# A nanobody against a Burkholderia dioxygenase domain

The target is the prolyl 4-hydroxylase alpha subunit Fe(2+) 2OG dioxygenase domain-containing protein of Burkholderia ubonensis, possibly a single domain of it: MRYVATGSHFRFYRYREGQYFKPHRDGSQQDGQNESRVTAFFYLNDADGGETVPMPYGPREQWAYRPISPRAGDALLFEHRVWHEGRSVNSGEKYVLRTDLFYTERINLVES

The starting binder is a nanobody (VHH) of 124 residues: QVQLVESGGGLVQAGGSLRLSCAASRRLFIFARMAWFRQAPGKEREFVAKIGAFLDYTTYGDSVKGRFTISRDKGKNTVYLQMDSLKPEDTAVYYCAALLPLVFGGEFVELFYWGQGTQVTVSS

Co-folded model of the target and the binder:
Amino acid sequence: MRYVATGSHFRFYRYREGQYFKPHRDGSQQDGQNESRVTAFFYLNDADGGETVPMPYGPREQWAYRPISPRAGDALLFEHRVWHEGRSVNSGEKYVLRTDLFYTERINLVES
Amino acid sequence: QVQLVESGGGLVQAGGSLRLSCAASRRLFIFARMAWFRQAPGKEREFVAKIGAFLDYTTYGDSVKGRFTISRDKGKNTVYLQMDSLKPEDTAVYYCAALLPLVFGGEFVELFYWGQGTQVTVSS
Repeated sequence: MRYVATGSHFRFYRYREGQYFKPHRDGSQQDGQNESRVTAFFYLNDADGGETVPMPYGPREQWAYRPISPRAGDALLFEHRVWHEGRSVNSGEKYVLRTDLFYTERINLVES
Repeated sequence: QVQLVESGGGLVQAGGSLRLSCAASRRLFIFARMAWFRQAPGKEREFVAKIGAFLDYTTYGDSVKGRFTISRDKGKNTVYLQMDSLKPEDTAVYYCAALLPLVFGGEFVELFYWGQGTQVTVSS
């Protein structure tokens, strides 16, 4: 798969205090022969809690990587197949935009 | 391989201005947090400015706040540092840096790159 384009669809997520997103994998999108394979998260604010926790080996706590705290203007990229969760927001709000990276052949994220 | 290339340094009189550029060689850097650091002879590296991957969120070091402006042109894959009201204490080698957290192939990796640096000298 070869990187072709960033998707034009952005998904906006607002999490209020106490809100979370249980462990899951992101869905793929089709655009002709192009298929999305990588999620790009954009954090729009510094949030209290609301960490993204990747779990590359499966949806189990013992396999979680260190939590990634939301910091305004930062991005986090991960393959759609990576399990992850959004931890509960401790106070205030968390705003995230999501877009997808589209590919046609073997994925080589580093060379793009 | 060279990933980030700085340019625009030089000699300038105090009170003058310079604009530094940092060209990134790979499209992936449009998702990176980009930053400028500087290092004067015999000193430790000092944070100057950073700009977020999205919506151009910016942060400045206290010593340059109000005088320096970071910006980026994603179409050119280039980050700029506009330096105004320059002082002799701004004399340093300026480095561009990129940071991108990535989970790929079962690995969590923070891709972090430095440029080679460009010299800025401010004469009194």

The site includes a target strand running from G73 to E79, other strand residues such as V38, F42, L97 and L101, and loop residues such as F10, L44, Y57, Y65 and A72. Numbering is sequential along each chain and follows no antibody scheme.

Every structure and every effect on binding described here is a computer prediction, not a measurement. Each mutant is made from the best design so far and compared with it. At the outset this is the starting nanobody, which cannot be placed on the target with confidence.

## The CDR3 loop

F108T, in the binder's CDR3, is predicted to weaken binding. It trades a large aromatic ring for a small polar side chain. Neither version has a reliable pose, so contacts cannot explain the difference. The starting sequence stays.

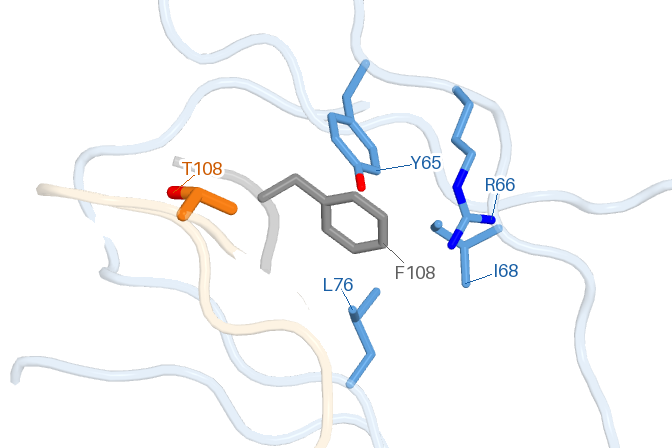
F108T near target Y65, I68 and L76, with the old side chain in gray, the new one in orange and target residues in blue. Here and below, any dashes link polar atoms that lie close in one sampled model; the discussion ignores those that don't recur across predictions.

With P101L, also in CDR3, the modelled interface improves greatly. A defined pose appears, in which binder L101 rests against target P70, D74 and L76 and forms a backbone hydrogen bond with target L77. Proline has no amide hydrogen and restricts the backbone, so replacing it plausibly lets CDR3 pair with the target strand, while the leucine side chain adds nonpolar contact. This mutant becomes the best design so far.

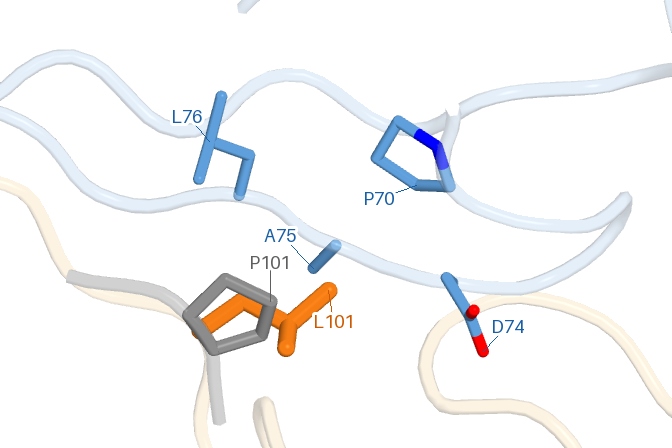
P101L with target P70, D74, A75 and L76.

L99R leaves predicted affinity about the same. Binder L99 has no lasting contact with the target, whereas the arginine forms a salt bridge with target D74. Elsewhere, binder R33 reaches target G73, binder A53 shifts from D74 to F42, and binder L101 gains a backbone hydrogen bond with A75. Binder F31, however, loses target A40 and A75. These gains and losses may cancel, and the edit is not kept.

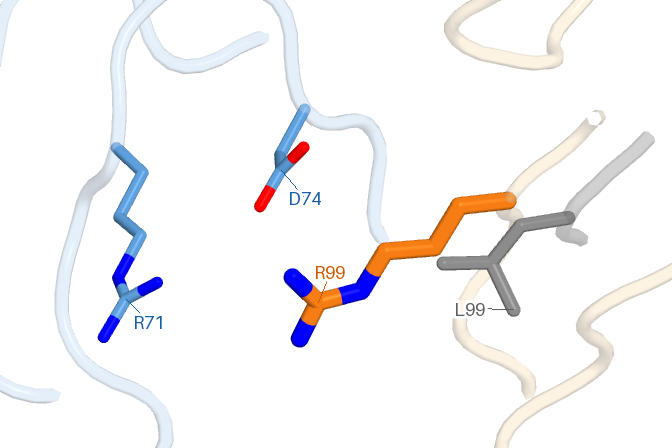
L99R with target R71 and D74.

## The nonpolar residues of CDR1 and CDR3

F31I+F104I is expected to reduce affinity sharply. Before the edits, F31 in the binder's CDR1 lies on a nonpolar patch formed by target A40, F42, A75, L77 and L101, while F104 in CDR3 only grazes target E79. Afterwards there is no dependable pose. Isoleucine is hydrophobic too, but lacks the reach and flat face of a ring. The broader contacts of F31 make it the likelier cause, although this pair cannot separate the two edits. Both phenylalanines stay.

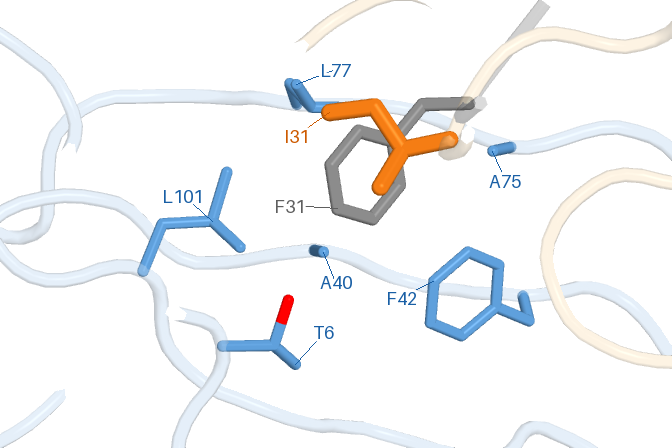
F31I with target A40, F42, A75, L77 and L101.

The modelled interface deteriorates with L102A. The binder's leucine sits against target L77, and alanine only brushes L76 and L77. Binder F31 also loses A75, binder F108 loses L76, and the backbone hydrogen bond between binder F54 and target G73 disappears. A new contact between binder R26 and target S112 does not compensate. Leucine probably helps to seat the loop on the strand, and it is retained.

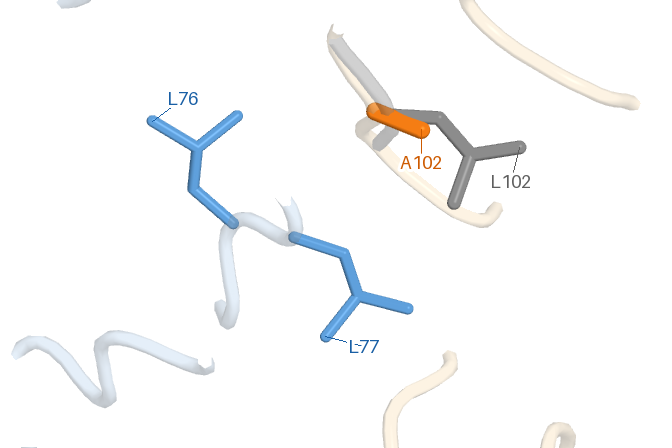
L102A with target L76 and L77.

L102I+V103R is predicted to weaken binding severely. In the best design so far, binder L102 touches target L77, and binder V103 nestles among target P54, F78 and V82 while its backbone hydrogen bonds with L77. The mutant can no longer be placed with confidence. A long, charged arginine seems ill suited to that nonpolar hollow, and isoleucine moves a branch closer to the backbone. Either could be responsible, and neither is kept.

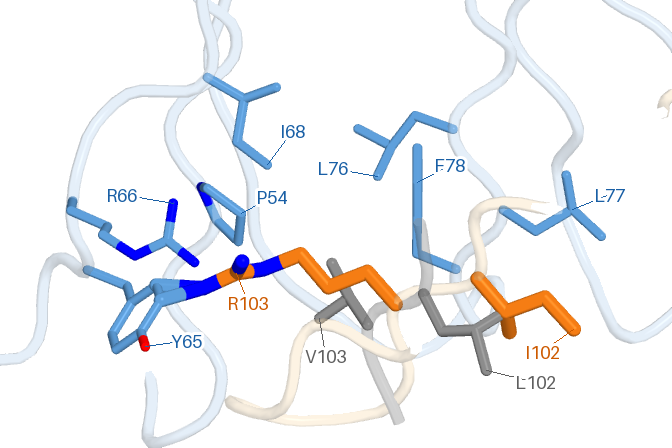
L102I+V103R with target P54, I68, L76, L77 and F78.

L101P+V103I brings a large drop in expected affinity. The pose becomes uncertain, leaving no reliable sign of the backbone bonds that both binder residues made with target L77, or of their side-chain contacts. Proline at 101 restores the starting residue, which also gave no clear pose, so it may be explanation enough. The isoleucine cannot be judged separately here, and both edits are discarded.

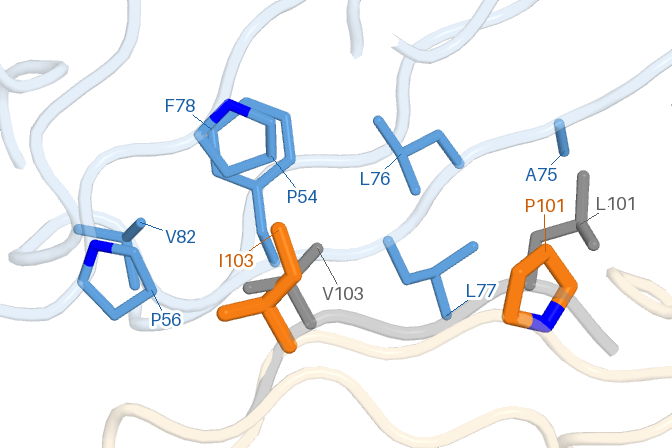
L101P+V103I with target P54, A75, L76, L77, F78 and V82.

## CDR2 and the surface around target F42 and D74

F54V, in the binder's CDR2, is predicted to strengthen binding. The phenylalanine contacts target F10, F42, L44 and L97. Valine keeps F42, L44 and the backbone hydrogen bond with G73, and now rests against G73 as well, while neighbouring binder A53 loses D74. A shorter reach is an unexpected route to improvement, and the contacts do not fully explain it. Perhaps a compact side chain lets the loop settle more comfortably. V54 is carried forward.

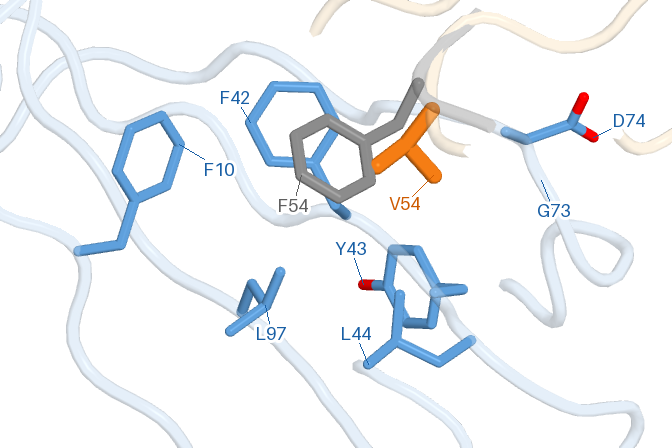
F54V with target F10, F42, L44, G73 and L97.

The modelled interface improves with A53Y+L99R. Binder A53 offered a backbone hydrogen bond to target G73, whereas the tyrosine lies against the rings of target F10 and F42. Binder R99 again forms the salt bridge with D74 that leucine cannot make.

Around them, binder R33 meets G73, and binder K50 contacts target A72 and hydrogen bonds to its backbone. Binder F31 gives up A40 and A75, and binder V54 loses its backbone bond with G73. Aromatic contact and charge pairing are both plausible benefits, but this mutant alone cannot divide the credit. Both edits enter the best design so far.

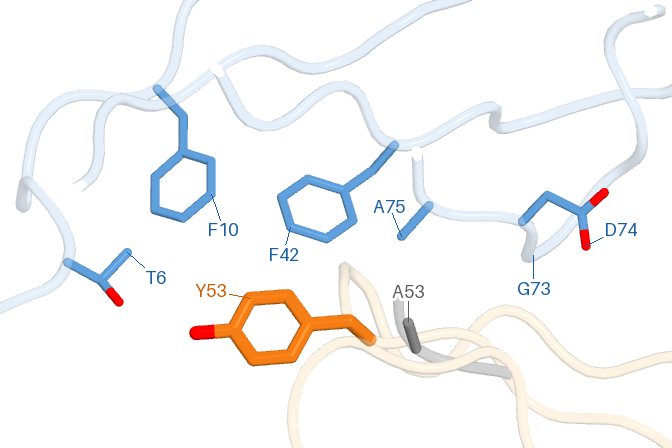
A53Y with target F10, F42, G73 and D74.

Y57A, in the binder's CDR2, makes little difference to predicted binding. The tyrosine touches target L44 and A72 and hydrogen bonds to the backbone of L44, while alanine makes no persistent contact. These interactions evidently add little overall, a reminder that a visible hydrogen bond need not be a valuable one. With no clear gain, the binder keeps Y57.

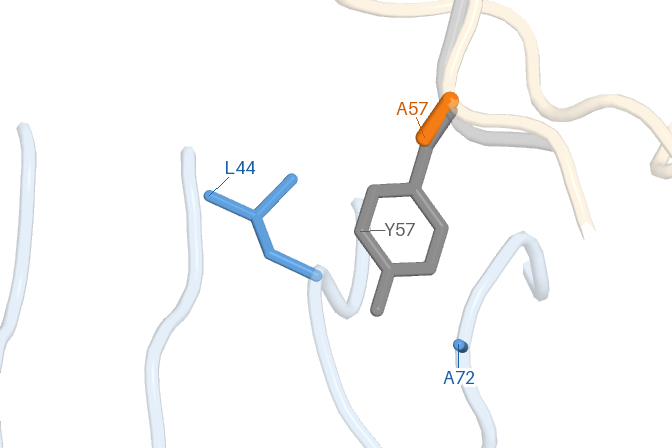
Binder Y57A with target L44 and A72.

## Side chains across the three binder loops

R99F+G106D, both in CDR3, is expected to reduce affinity substantially. Phenylalanine still touches target D74 but cannot pair with its charge. The backbone of binder G106 hydrogen bonds to target Y57 and Y65, and aspartate keeps the bond to Y65 while merely resting against Y57. Binder E107 gains a backbone bond to Y65, and binder K50 loses its packing with A72. The missing salt bridge, the loss of glycine's flexibility, or both could account for the result. Neither edit is adopted.

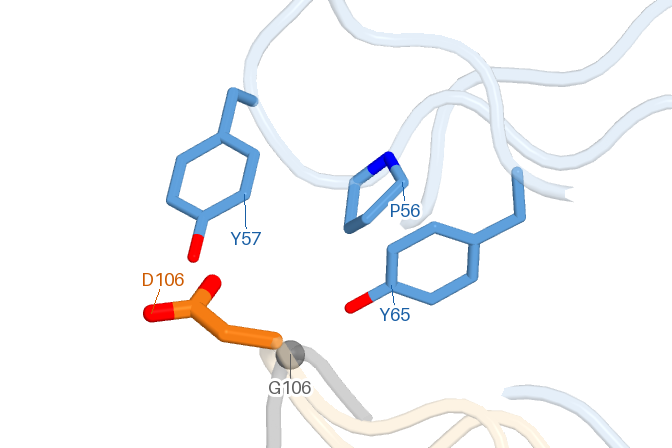
G106D with target P56, Y57 and Y65.

Y53L is predicted to weaken binding. The binder's leucine keeps target F42 but no longer reaches F10, and binder K50 again stops packing against A72. Leucine's branched shape may fit this spot awkwardly, although the contacts alone do not establish the cause. Tyrosine stays.

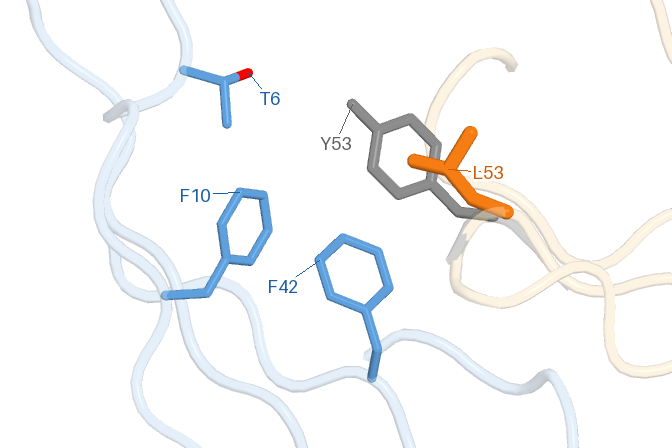
Y53L with target T6, F10 and F42.

With R27V+V103I, the modelled interface deteriorates markedly. Position 27 in the binder's CDR1 only skims target Y3 with either residue. At binder position 103, isoleucine keeps P54, F78 and V82 and adds I68 and L76. It retains the backbone hydrogen bond with L77 but loses the one that valine now makes with E79.

Binder K50 loses its hold on A72 and binder Y53 loses F10, while binder F31, R33 and L101 gain contacts with target A40, A72 and D74, respectively. The extra methyl group may push CDR3 off its best alignment with the strand, but an effect of R27V cannot be excluded. Both edits are dropped.

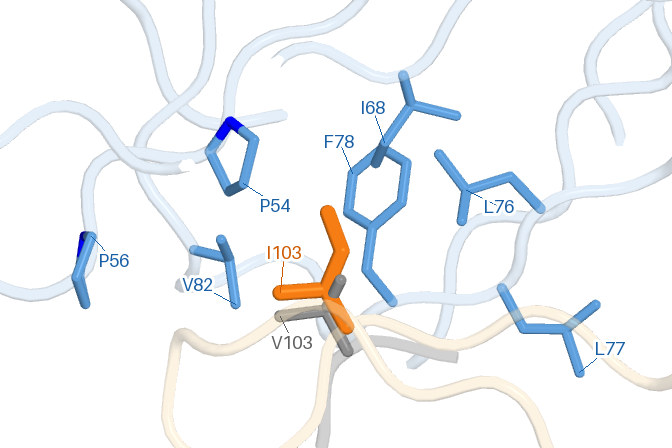
V103I with target P54, I68, L76, F78 and V82.

F31A is predicted to weaken binding greatly. The binder's ring spans target F42, L77 and L101, whereas alanine reaches only F42. The contacts of binder K50 with A72 and of binder Y53 with F10 suffer too. This single edit supports the earlier suspicion that the patch needs a large side chain, probably an aromatic one. F31 is retained.

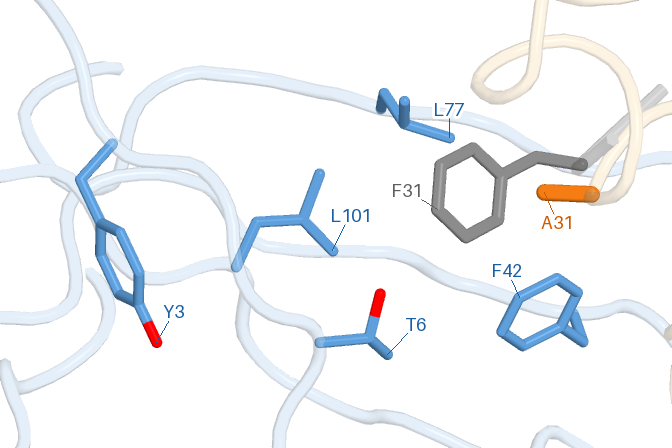
F31A with target F42, L77 and L101.

Expected affinity falls steeply with L100F, in CDR3. The binder's leucine sits against target A75, yet the larger phenylalanine hardly touches it. Binder F31 loses L77, and binder K50 loses both its packing and its hydrogen bond with A72. The rigid ring probably fits poorly and displaces its neighbours, so leucine stays.

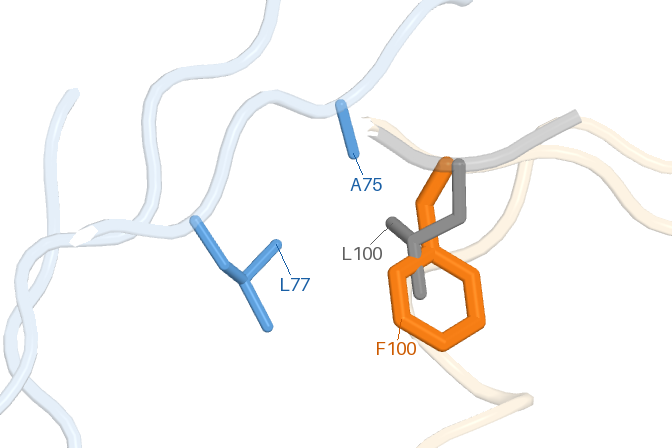
L100F with target A75 and L77.

Y53A leaves the modelled interface essentially as good as before. The binder's alanine touches target F42 and loses F10, so the F10 contact appears dispensable and cannot by itself explain the poorer result with leucine. This mutant also retains R99 without the tyrosine, suggesting that arginine supplied most of the gain from A53Y+L99R. Because L99R was neutral alongside F54, its benefit seems to depend on context. The best design so far keeps Y53.

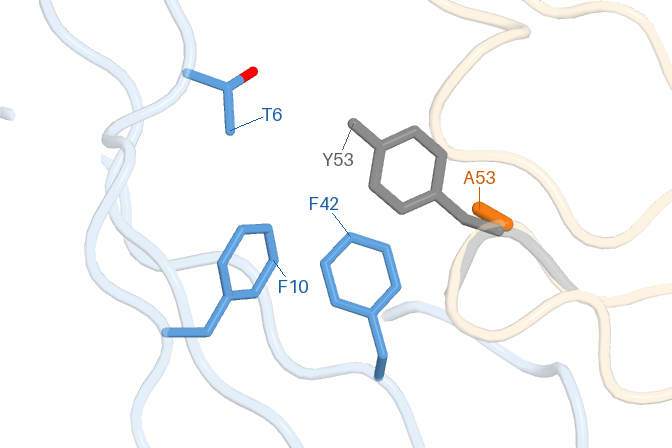
Y53A with target T6, F10 and F42.

## The whole interface

The best design overall carries A53Y+F54V+L99R+P101L. It has a confident pose and is predicted to bind far better than the starting nanobody.

Its sequence is: QVQLVESGGGLVQAGGSLRLSCAASRRLFIFARMAWFRQAPGKEREFVAKIGYVLDYTTYGDSVKGRFTISRDKGKNTVYLQMDSLKPEDTAVYYCAARLLLVFGGEFVELFYWGQGTQVTVSS

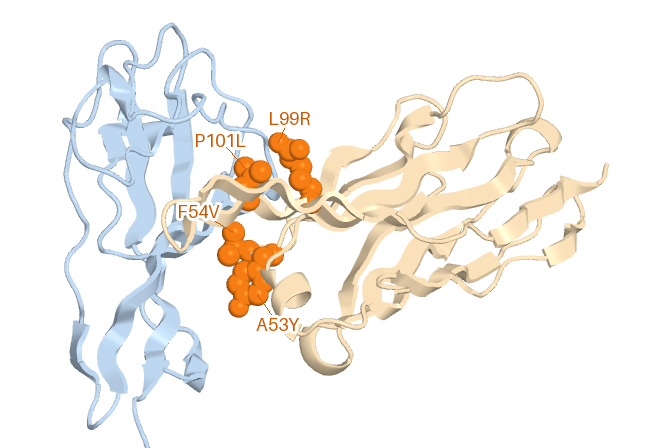
The final complex, with the target in pale blue, the binder in pale orange and the side chains that differ from the start as orange spheres.

The predictions favor a binder whose CDR3 pairs with the target strand, through backbone hydrogen bonds from binder L101 and V103 to target A75, L77 and E79. They favor leucine at binder positions 100 to 102 and, on evidence from paired edits only, valine at 103 and glycine at 106. Binder F31 covers the nonpolar patch of target F42, L77 and L101. Beside it, compact V54 is preferred to phenylalanine, and with V54 present, R99 appears useful opposite target D74. Binder position 53 accepts tyrosine or alanine, and binder Y57 contributes little.

The predictions argue against proline at binder position 101, phenylalanine at 100, leucine at 53, and alanine at 31 or 102. Arginine or isoleucine at 103 and threonine at 108 also look unfavorable, though the evidence there is less direct. Overall, they favor nonpolar side chains sized to their sites, on a backbone free to pair with the target strand.